# Reshaping a nanobody against a bacterial glutaredoxin

A glutamate in a loop of a bacterial glutaredoxin offers both its charge and its backbone to a nanobody. It marks one side of a site that also takes in a helix and a strand.

Target sequence: MPETADTKVIVYTTPTCPDCRALKAWLDARGVPFEERDLSDQTVMEEAKARTGVRVAPITLVGEKVFYGTFPSQKPGLAEALGLSKAA

Starting nanobody: QVQLQESGGGLVQAGGSLRLSCAASGTFFIIHLMGWYRQAPGKEREFVATIEEDLDTVYADSVKGRFTISRDNAKNTVYLQMNSLKPEDTAVYYCAVLVEGGYLERYWGQGTQVTVSS

Predicted starting complex, target first:
């Protein structure tokens, strides 16, 4: 299991987002803890805009890094940032 | 990689004004988001204002109407005009930027002290 040694993972999602579902399943399968925030909540949407300037799910925060776009496009960078990409 | 140089902090009387500047330099092409944060003693760092590359802005409720964020994309510099300053605005003010790449990466400045006396 990856340790959460001072690295917090936050995922901004929406209820009907297939990429969000795939991303969460990928994290769960690898034992990566994360906090989910729902962009359909206006306060959460404003928070995401202020923190990242990105408004479209999924948005993944790993420490000081912000990943956005489709899950396949985020996946290589996420694996590296989370220490999961040994086998590529 | 990216270096941030903050300036403009200092001591000012309540009701006064200050203008903070933060210049970004380094190997990058586009700065997606620039912003200001502050941390008062014994408190968590809090959001003040951000400005996107297209100049769209977000402000914390506590500073709306008093502070104005702006940026000069040609100089990769963000500014914070702080008017009607209150003792409650006393804090270390940090510049932060999100730089585009395969993902967005956040960089922080060293901070500049703002002290508002009554």
């Amino acid at each position: 299991m990856p340790e959460t040694a001072d690295t917090k993972v936050i995922v901004y999602t929406t209820p009907t987002c297939p990429d969000c579902r795939a991303l969460k399943a990928w994290l769960d399968a690898r034992g990566v803890p994360f906090e989910e925030r729902d962009l359909s909540d206006q306060t959460v949407m404003e928070e995401a805009k202020a923190r990242t300037g990105v408004r479209v799910a999924p948005i993944t925060l790993v420490g000081e890094k912000v990943f956005y776009g489709t899950f396949p496009s985020q996946k290589p960078g996420l694996a590296e940032a989370l220490g999961l990409s040994k086998a590529a | 990689q990216v270096q941030l140089q903050e300036s403009g902090g200092g001591l000012v009387q309540a009701g006064g004004s200050l203008r903070l500047s933060c210049a970004a330099s380094g190997t990058f092409f586009i700065i997606h988001l620039m912003g200001w944060y502050r941390q008062a003693p014994g408190k968590e760092r809090e959001f003040v204002a951000t400005i996107e590359e297209d100049l769209d802005t977000v402000y914390a409720d506590s500073v709306k109407g008093r502070f104005t964020i702006s940026r000069d994309n040609a100089k990769n510099t963000v500014y914070l005009q702080m008017n009607s300053l209150k003792p409650e605005d006393t804090a270390v003010y940090y510049c932060a930027v999100l730089v585009e790449g395969g993902y967005l990466e956040r960089y922080w400045g060293q901070g500049t002290q703002v002290t508002v006396s009554s």

Every structure and binding verdict here comes from computation, with no experimental measurement behind it. Residues are numbered sequentially along each chain, not by an antibody scheme.

That glutamate, target E64, meets binder R106 and W108. The binder's CDR3 follows target K65 to Y68, while CDR1, CDR2 and framework F47 cover target K49 to R55. All mutations are in the binder, and each trial builds on the running best.

## Trial 1: E52Y + V58L

In CDR2, E52 forms salt bridges with target K49 and R55, and V58 rests against target K49 and A50. E52Y + V58L is expected to weaken binding, so the starting design stays.

L58 keeps the valine's partners, and Y52 hydrogen-bonds to the backbone of target K49. However, the salt bridges at 52 disappear, as does binder D56's with target R55, and binder R106 nears the like-charged target R51. Poorer electrostatics may contribute, though neither mutation is isolated.

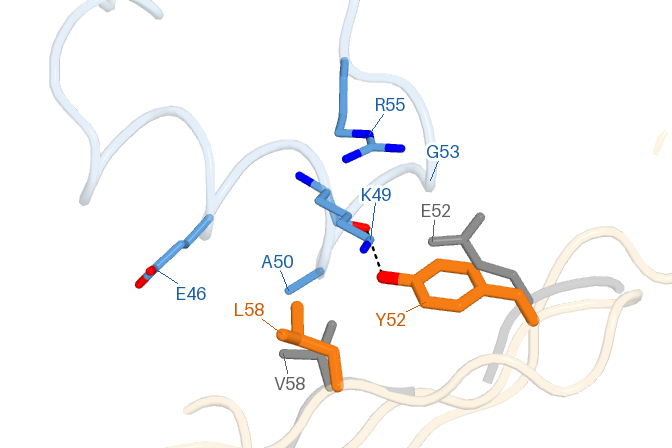
E52Y + V58L near target K49, A50 and R55, with old side chains gray, new ones orange and target residues blue. Dashes in these pictures mark polar contacts in a single prediction; the text counts only contacts that most of the models share.

## Trial 2: H32F + L98H

H32 in CDR1 hydrogen-bonds to the backbone of target T52, and L98 in CDR3 touches target T52 and V66. Judged against the running best, H32F + L98H confers greatly diminished predicted binding and is dropped.

No reliable complex emerges. Phenylalanine cannot make the histidine's hydrogen bond, and histidine brings polarity to a nonpolar contact, so either could be responsible.

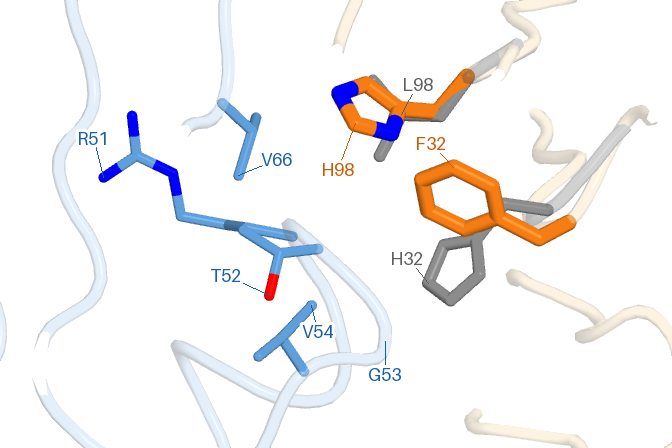
H32F + L98H, overlaid on the earlier pose, near target T52, G53 and V66.

## Trial 3: D54G

D54 in CDR2 has no lasting contact with the target. Summary for D54G: a predicted improvement, and the new running best.

Glycine makes no steady contact either, so contacts do not explain the gain. Its backbone freedom may suit the loop.

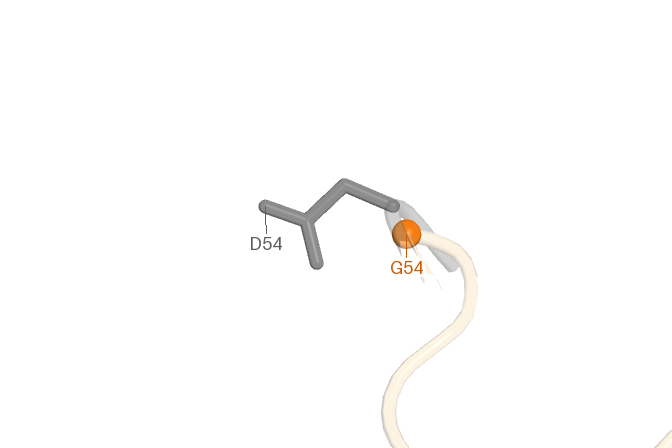
D54G, with no target residue close enough to draw.

## Trial 4: L98E

L98 lies against target T52 and V66. L98E is expected to weaken binding severely and is set aside.

The model cannot place this variant with confidence. Burying a carboxylate beside a valine is probably costly.

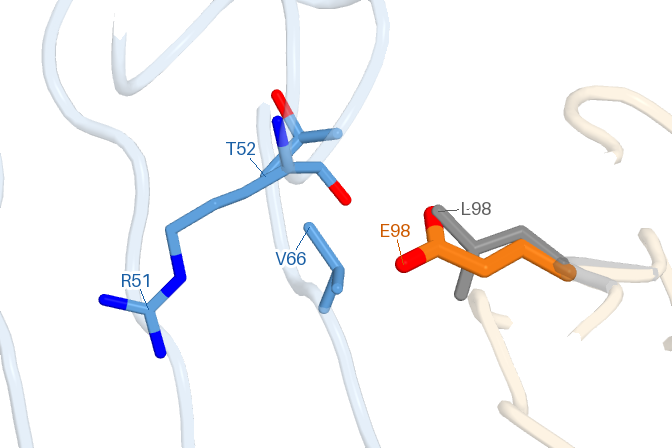
L98E, overlaid on the earlier pose, near target R51, T52 and V66.

## Trial 5: Y103K + L104F

In CDR3, Y103 leans on target K65 and F67. L104 touches target V66 and Y68 and pairs backbone to backbone with that valine. Against the running best, Y103K + L104F gives far weaker predicted binding and is discarded.

The binding mode becomes uncertain. Lysine could repel target K65, or phenylalanine could crowd the strand.

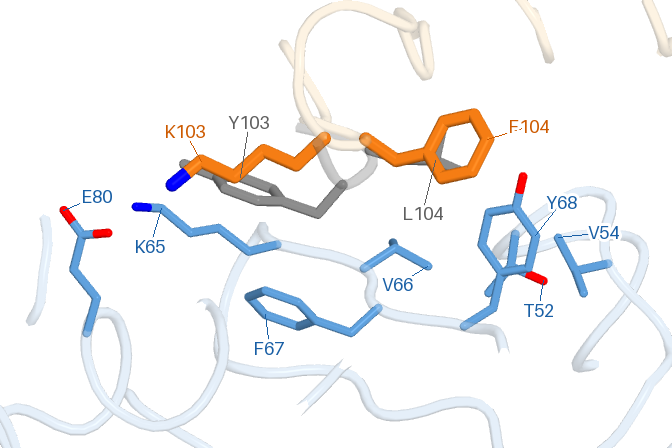
Y103K + L104F near target K65, V66, F67 and Y68.

## Trial 6: V58M + Y103M

V58 contacts target K49 and A50, while Y103 covers target K65 and F67. Summary for V58M + Y103M: a large predicted setback, not carried forward.

No dependable arrangement is found. Losing the flat ring at 103 is a plausible cause, but the methionine at 58 may share the blame.

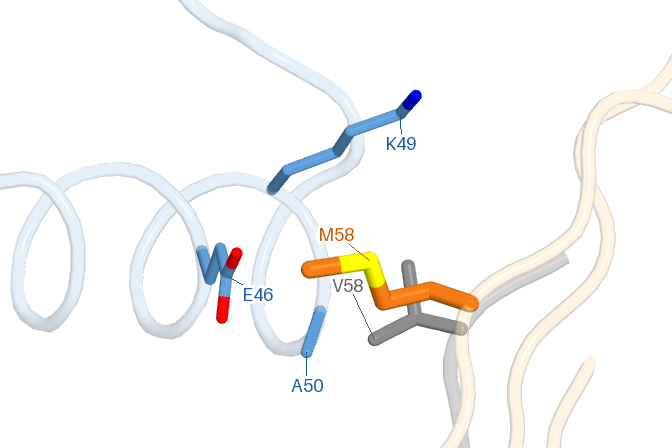
V58M near target E46, K49 and A50.

## Trial 7: L104K

L104 sits against target V66 and Y68. L104K is expected to weaken binding sharply, so leucine stays.

The complex is no longer convincingly modelled. Lysine could in principle keep the backbone hydrogen bond, which suggests the trouble lies in its side chain, a poor match for this hydrophobic patch.

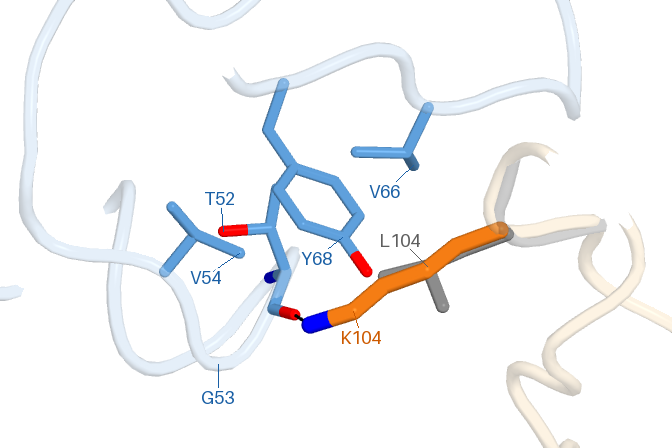
L104K near target V54, V66 and Y68.

## Trial 8: F29R + V58Y

F29 in CDR1 makes no steady target contact, and V58 touches target K49 and A50. Judged against the running best, F29R + V58Y confers improved predicted binding, and both mutations are kept.

Y58 retains those contacts and adds a hydrogen bond to target R55, while binder L33, Y37 and F47 now meet target R51. R29 makes no lasting contact. The tyrosine is the more visible contributor, but the credit belongs to the pair.

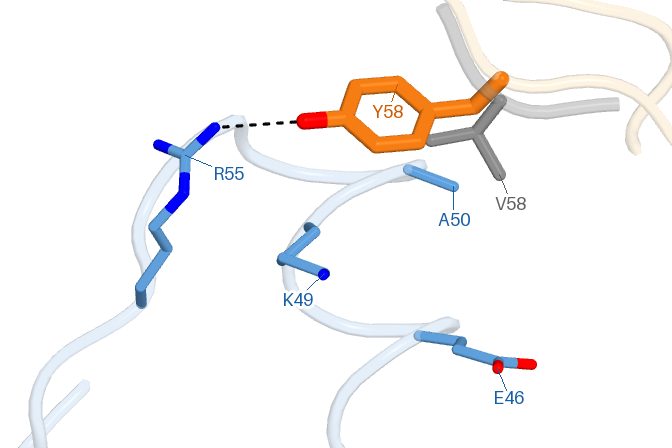
V58Y near target K49, A50 and R55.

## Trial 9: Y58W

Y58 lies along target K49 and A50 and hydrogen-bonds to target R55. Summary for Y58W: a major predicted setback, so tyrosine remains.

Tryptophan still touches target K49 and A50, but the hydrogen bond goes, and binder Y37 and F47 lose target R51. The larger ring may be too bulky to sit well against the helix.

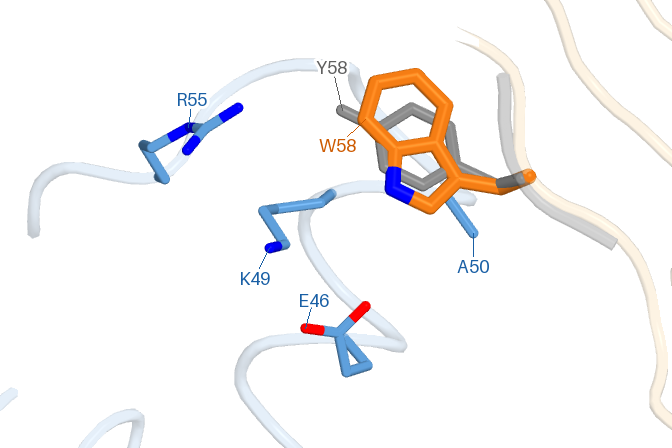
Y58W near target K49, A50 and R55.

## Trial 10: E105Q

E105 in CDR3 forms a salt bridge with target K65. E105Q is expected to improve binding and joins the running best.

Glutamine gives up that bridge and hydrogen-bonds to the backbone of target E64. Exposed salt bridges are often worth little, and a neutral amide may be more comfortable beside the acidic target residue.

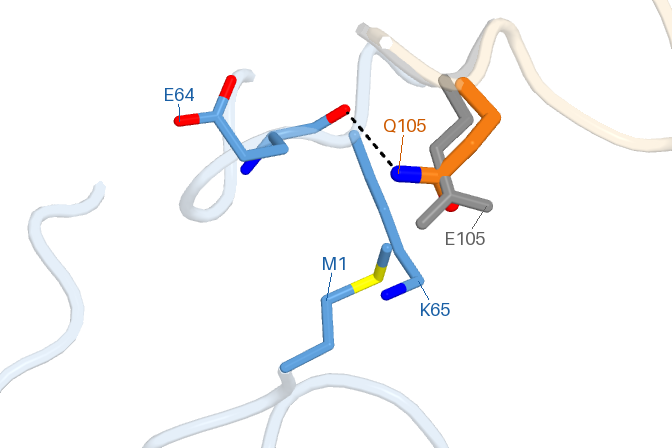
E105Q near target E64 and K65.

## Trial 11: E52D

In the running best, E52 touches target G53 and forms a salt bridge with target R55. By comparison, E52D confers diminished predicted binding and is not adopted.

Aspartate keeps the bridge but loses the glycine contact. Its shorter reach may hold the charge in a less favorable place.

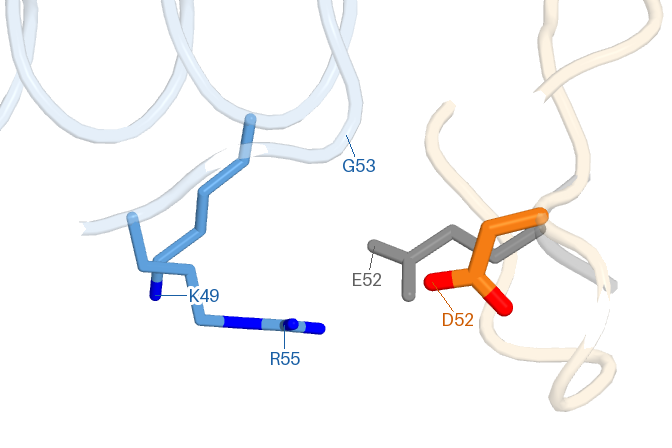
E52D near target K49, G53 and R55.

## Trial 12: Y103L

Y103 rests against target K65 and F67. Summary for Y103L: a steep predicted setback, leaving the running best unchanged.

The nanobody finds no well-defined placement. This single mutation suggests that hydrophobicity is insufficient here, and that tyrosine's ring suits both the lysine's chain and the neighboring phenylalanine.

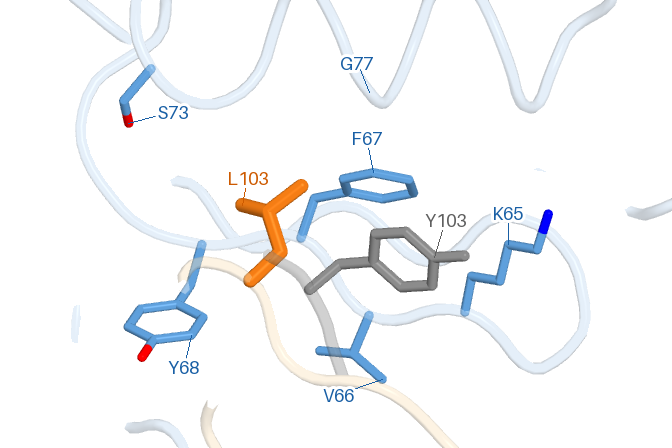
Y103L near target K65 and F67.

## Trial 13: L33T + D56P

L33 in CDR1 contacts target R51 and T52, while D56 in CDR2 only grazes target R55. L33T + D56P is expected to weaken binding greatly and is rejected.

The modelled complex is unreliable. Threonine shortens a nonpolar contact and proline may distort CDR2, but their effects cannot be separated.

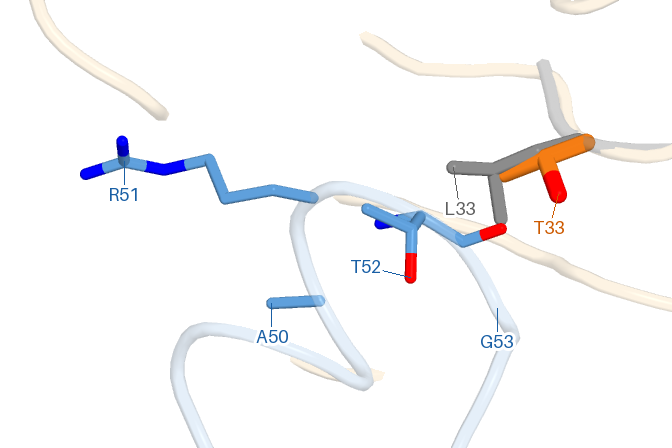
L33T, overlaid on the earlier pose, near target R51 and T52.

## Trial 14: T50I

Binder T50 in CDR2 hydrogen-bonds to the backbone of target A50. Judged against the running best, T50I confers much weaker predicted binding, so threonine stays.

No trustworthy complex results. Isoleucine lacks the hydroxyl and adds bulk, probably spoiling a close polar fit.

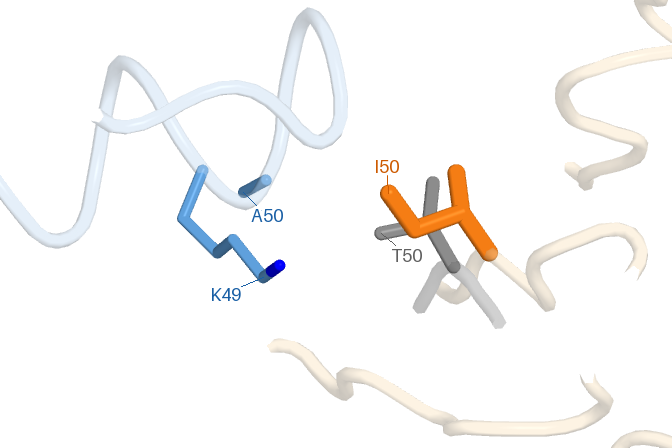
T50I near target K49 and A50.

## Trial 15: L104I

L104 nestles against target V66 and Y68 beside its backbone hydrogen bond. Summary for L104I: a large predicted setback, also left behind.

Even this isomer leaves the placement in doubt. Isoleucine branches closer to the backbone, so shape seems to matter as well as hydrophobicity.

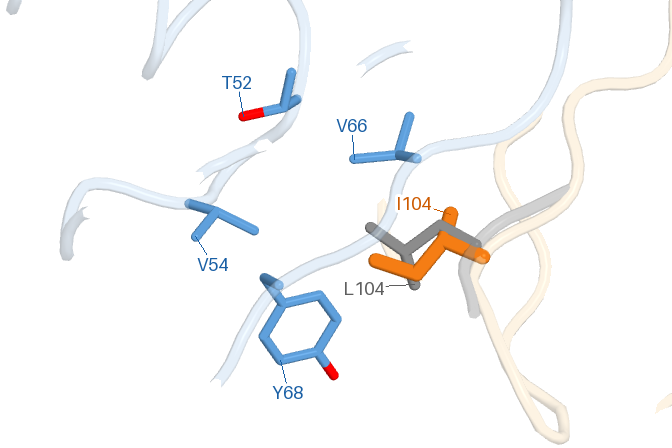
L104I near target V66 and Y68.

## Trial 16: Y58N

Y58 touches target K49 and A50 and hydrogen-bonds to target R55. Y58N is expected to leave binding about as it is, and tyrosine is retained.

Asparagine keeps the helix contacts and hydrogen-bonds to target K49 instead. Binder Y37 and F47 lose target R51, as with tryptophan, so that loss alone cannot explain trial 9. A side-chain hydrogen bond without excess bulk may be what serves here.

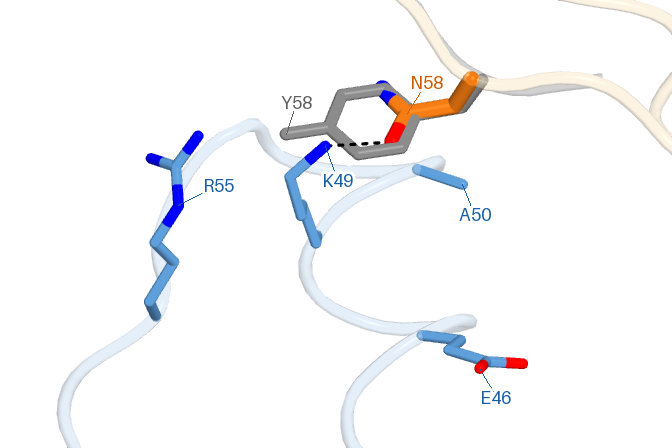
Y58N near target K49, A50 and R55.

## Trial 17: L33V

L33 presses against target R51 and T52. Relative to the running best, L33V confers greatly diminished predicted binding and is dropped.

Valine only brushes target A50, T52 and G53, and binder L98 loses target V66. Leucine's length probably fills a space that supports neighboring contacts too.

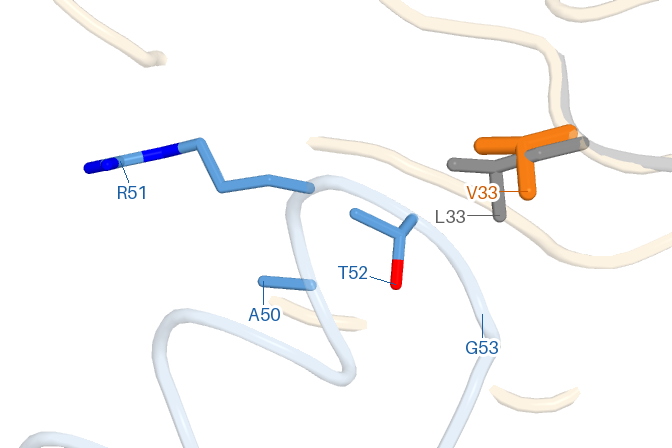
L33V near target A50, R51, T52 and G53.

## Trial 18: E52T

E52 contacts target G53 and pairs with the charge of target R55. Summary for E52T: a roughly neutral change in predicted binding, so glutamate stays.

Threonine merely skims target G53, and both the salt bridge and binder Y58's hydrogen bond to target R55 vanish. The bridge thus appears dispensable. Contacts do not explain why threonine fares better than aspartate.

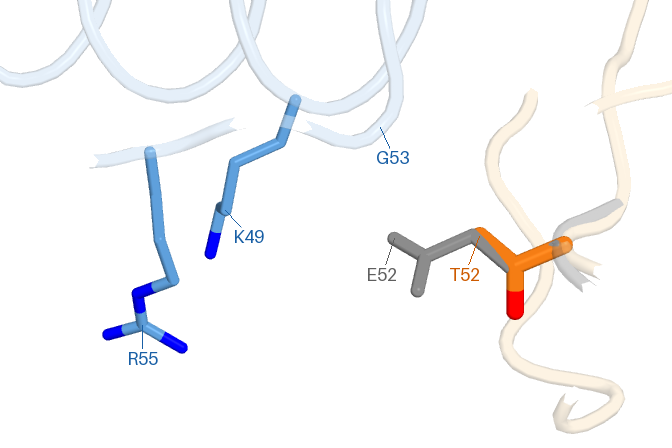
E52T near target K49, G53 and R55.

## The final design

The best design overall carries F29R + D54G + V58Y + E105Q. It has a confidently modelled interface and is predicted to bind far better than the start.

Final sequence: QVQLQESGGGLVQAGGSLRLSCAASGTFRIIHLMGWYRQAPGKEREFVATIEEGLDTYYADSVKGRFTISRDNAKNTVYLQMNSLKPEDTAVYYCAVLVEGGYLQRYWGQGTQVTVSS

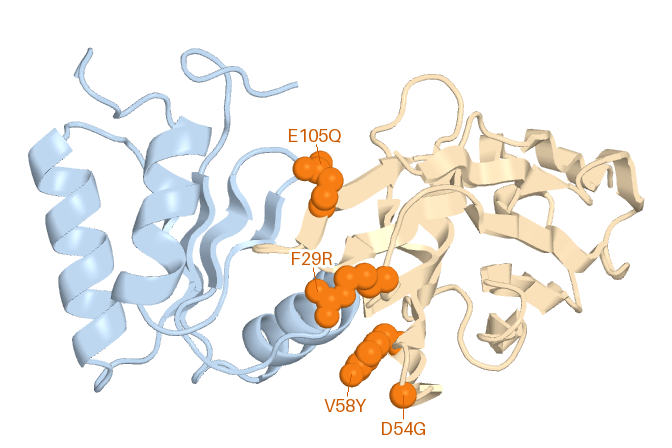
The final complex, with the target pale blue, the binder pale orange and side chains that differ from the start as orange spheres.

## What this target wants

The predictions favor closely fitted leucines at binder positions 33, 98 and 104, against target R51, T52, V66 and Y68, with tyrosine at 103 over target K65 and F67. They also favor threonine at 50, which bonds to the helix backbone, and neutral glutamine at 105. Binder R106 and W108 hold target E64 and binder H32 bonds to the target backbone, though none is tested alone.

CDR2 allows some choice: tyrosine or asparagine at 58, and glutamate or threonine at 52. Glycine is preferred to aspartate at 54, while arginine at 29 is supported only together with Y58.

The predictions argue against charge at 98 or 104, isoleucine at 50 or 104, valine at 33, aspartate at 52, tryptophan at 58 and loss of the ring at 103.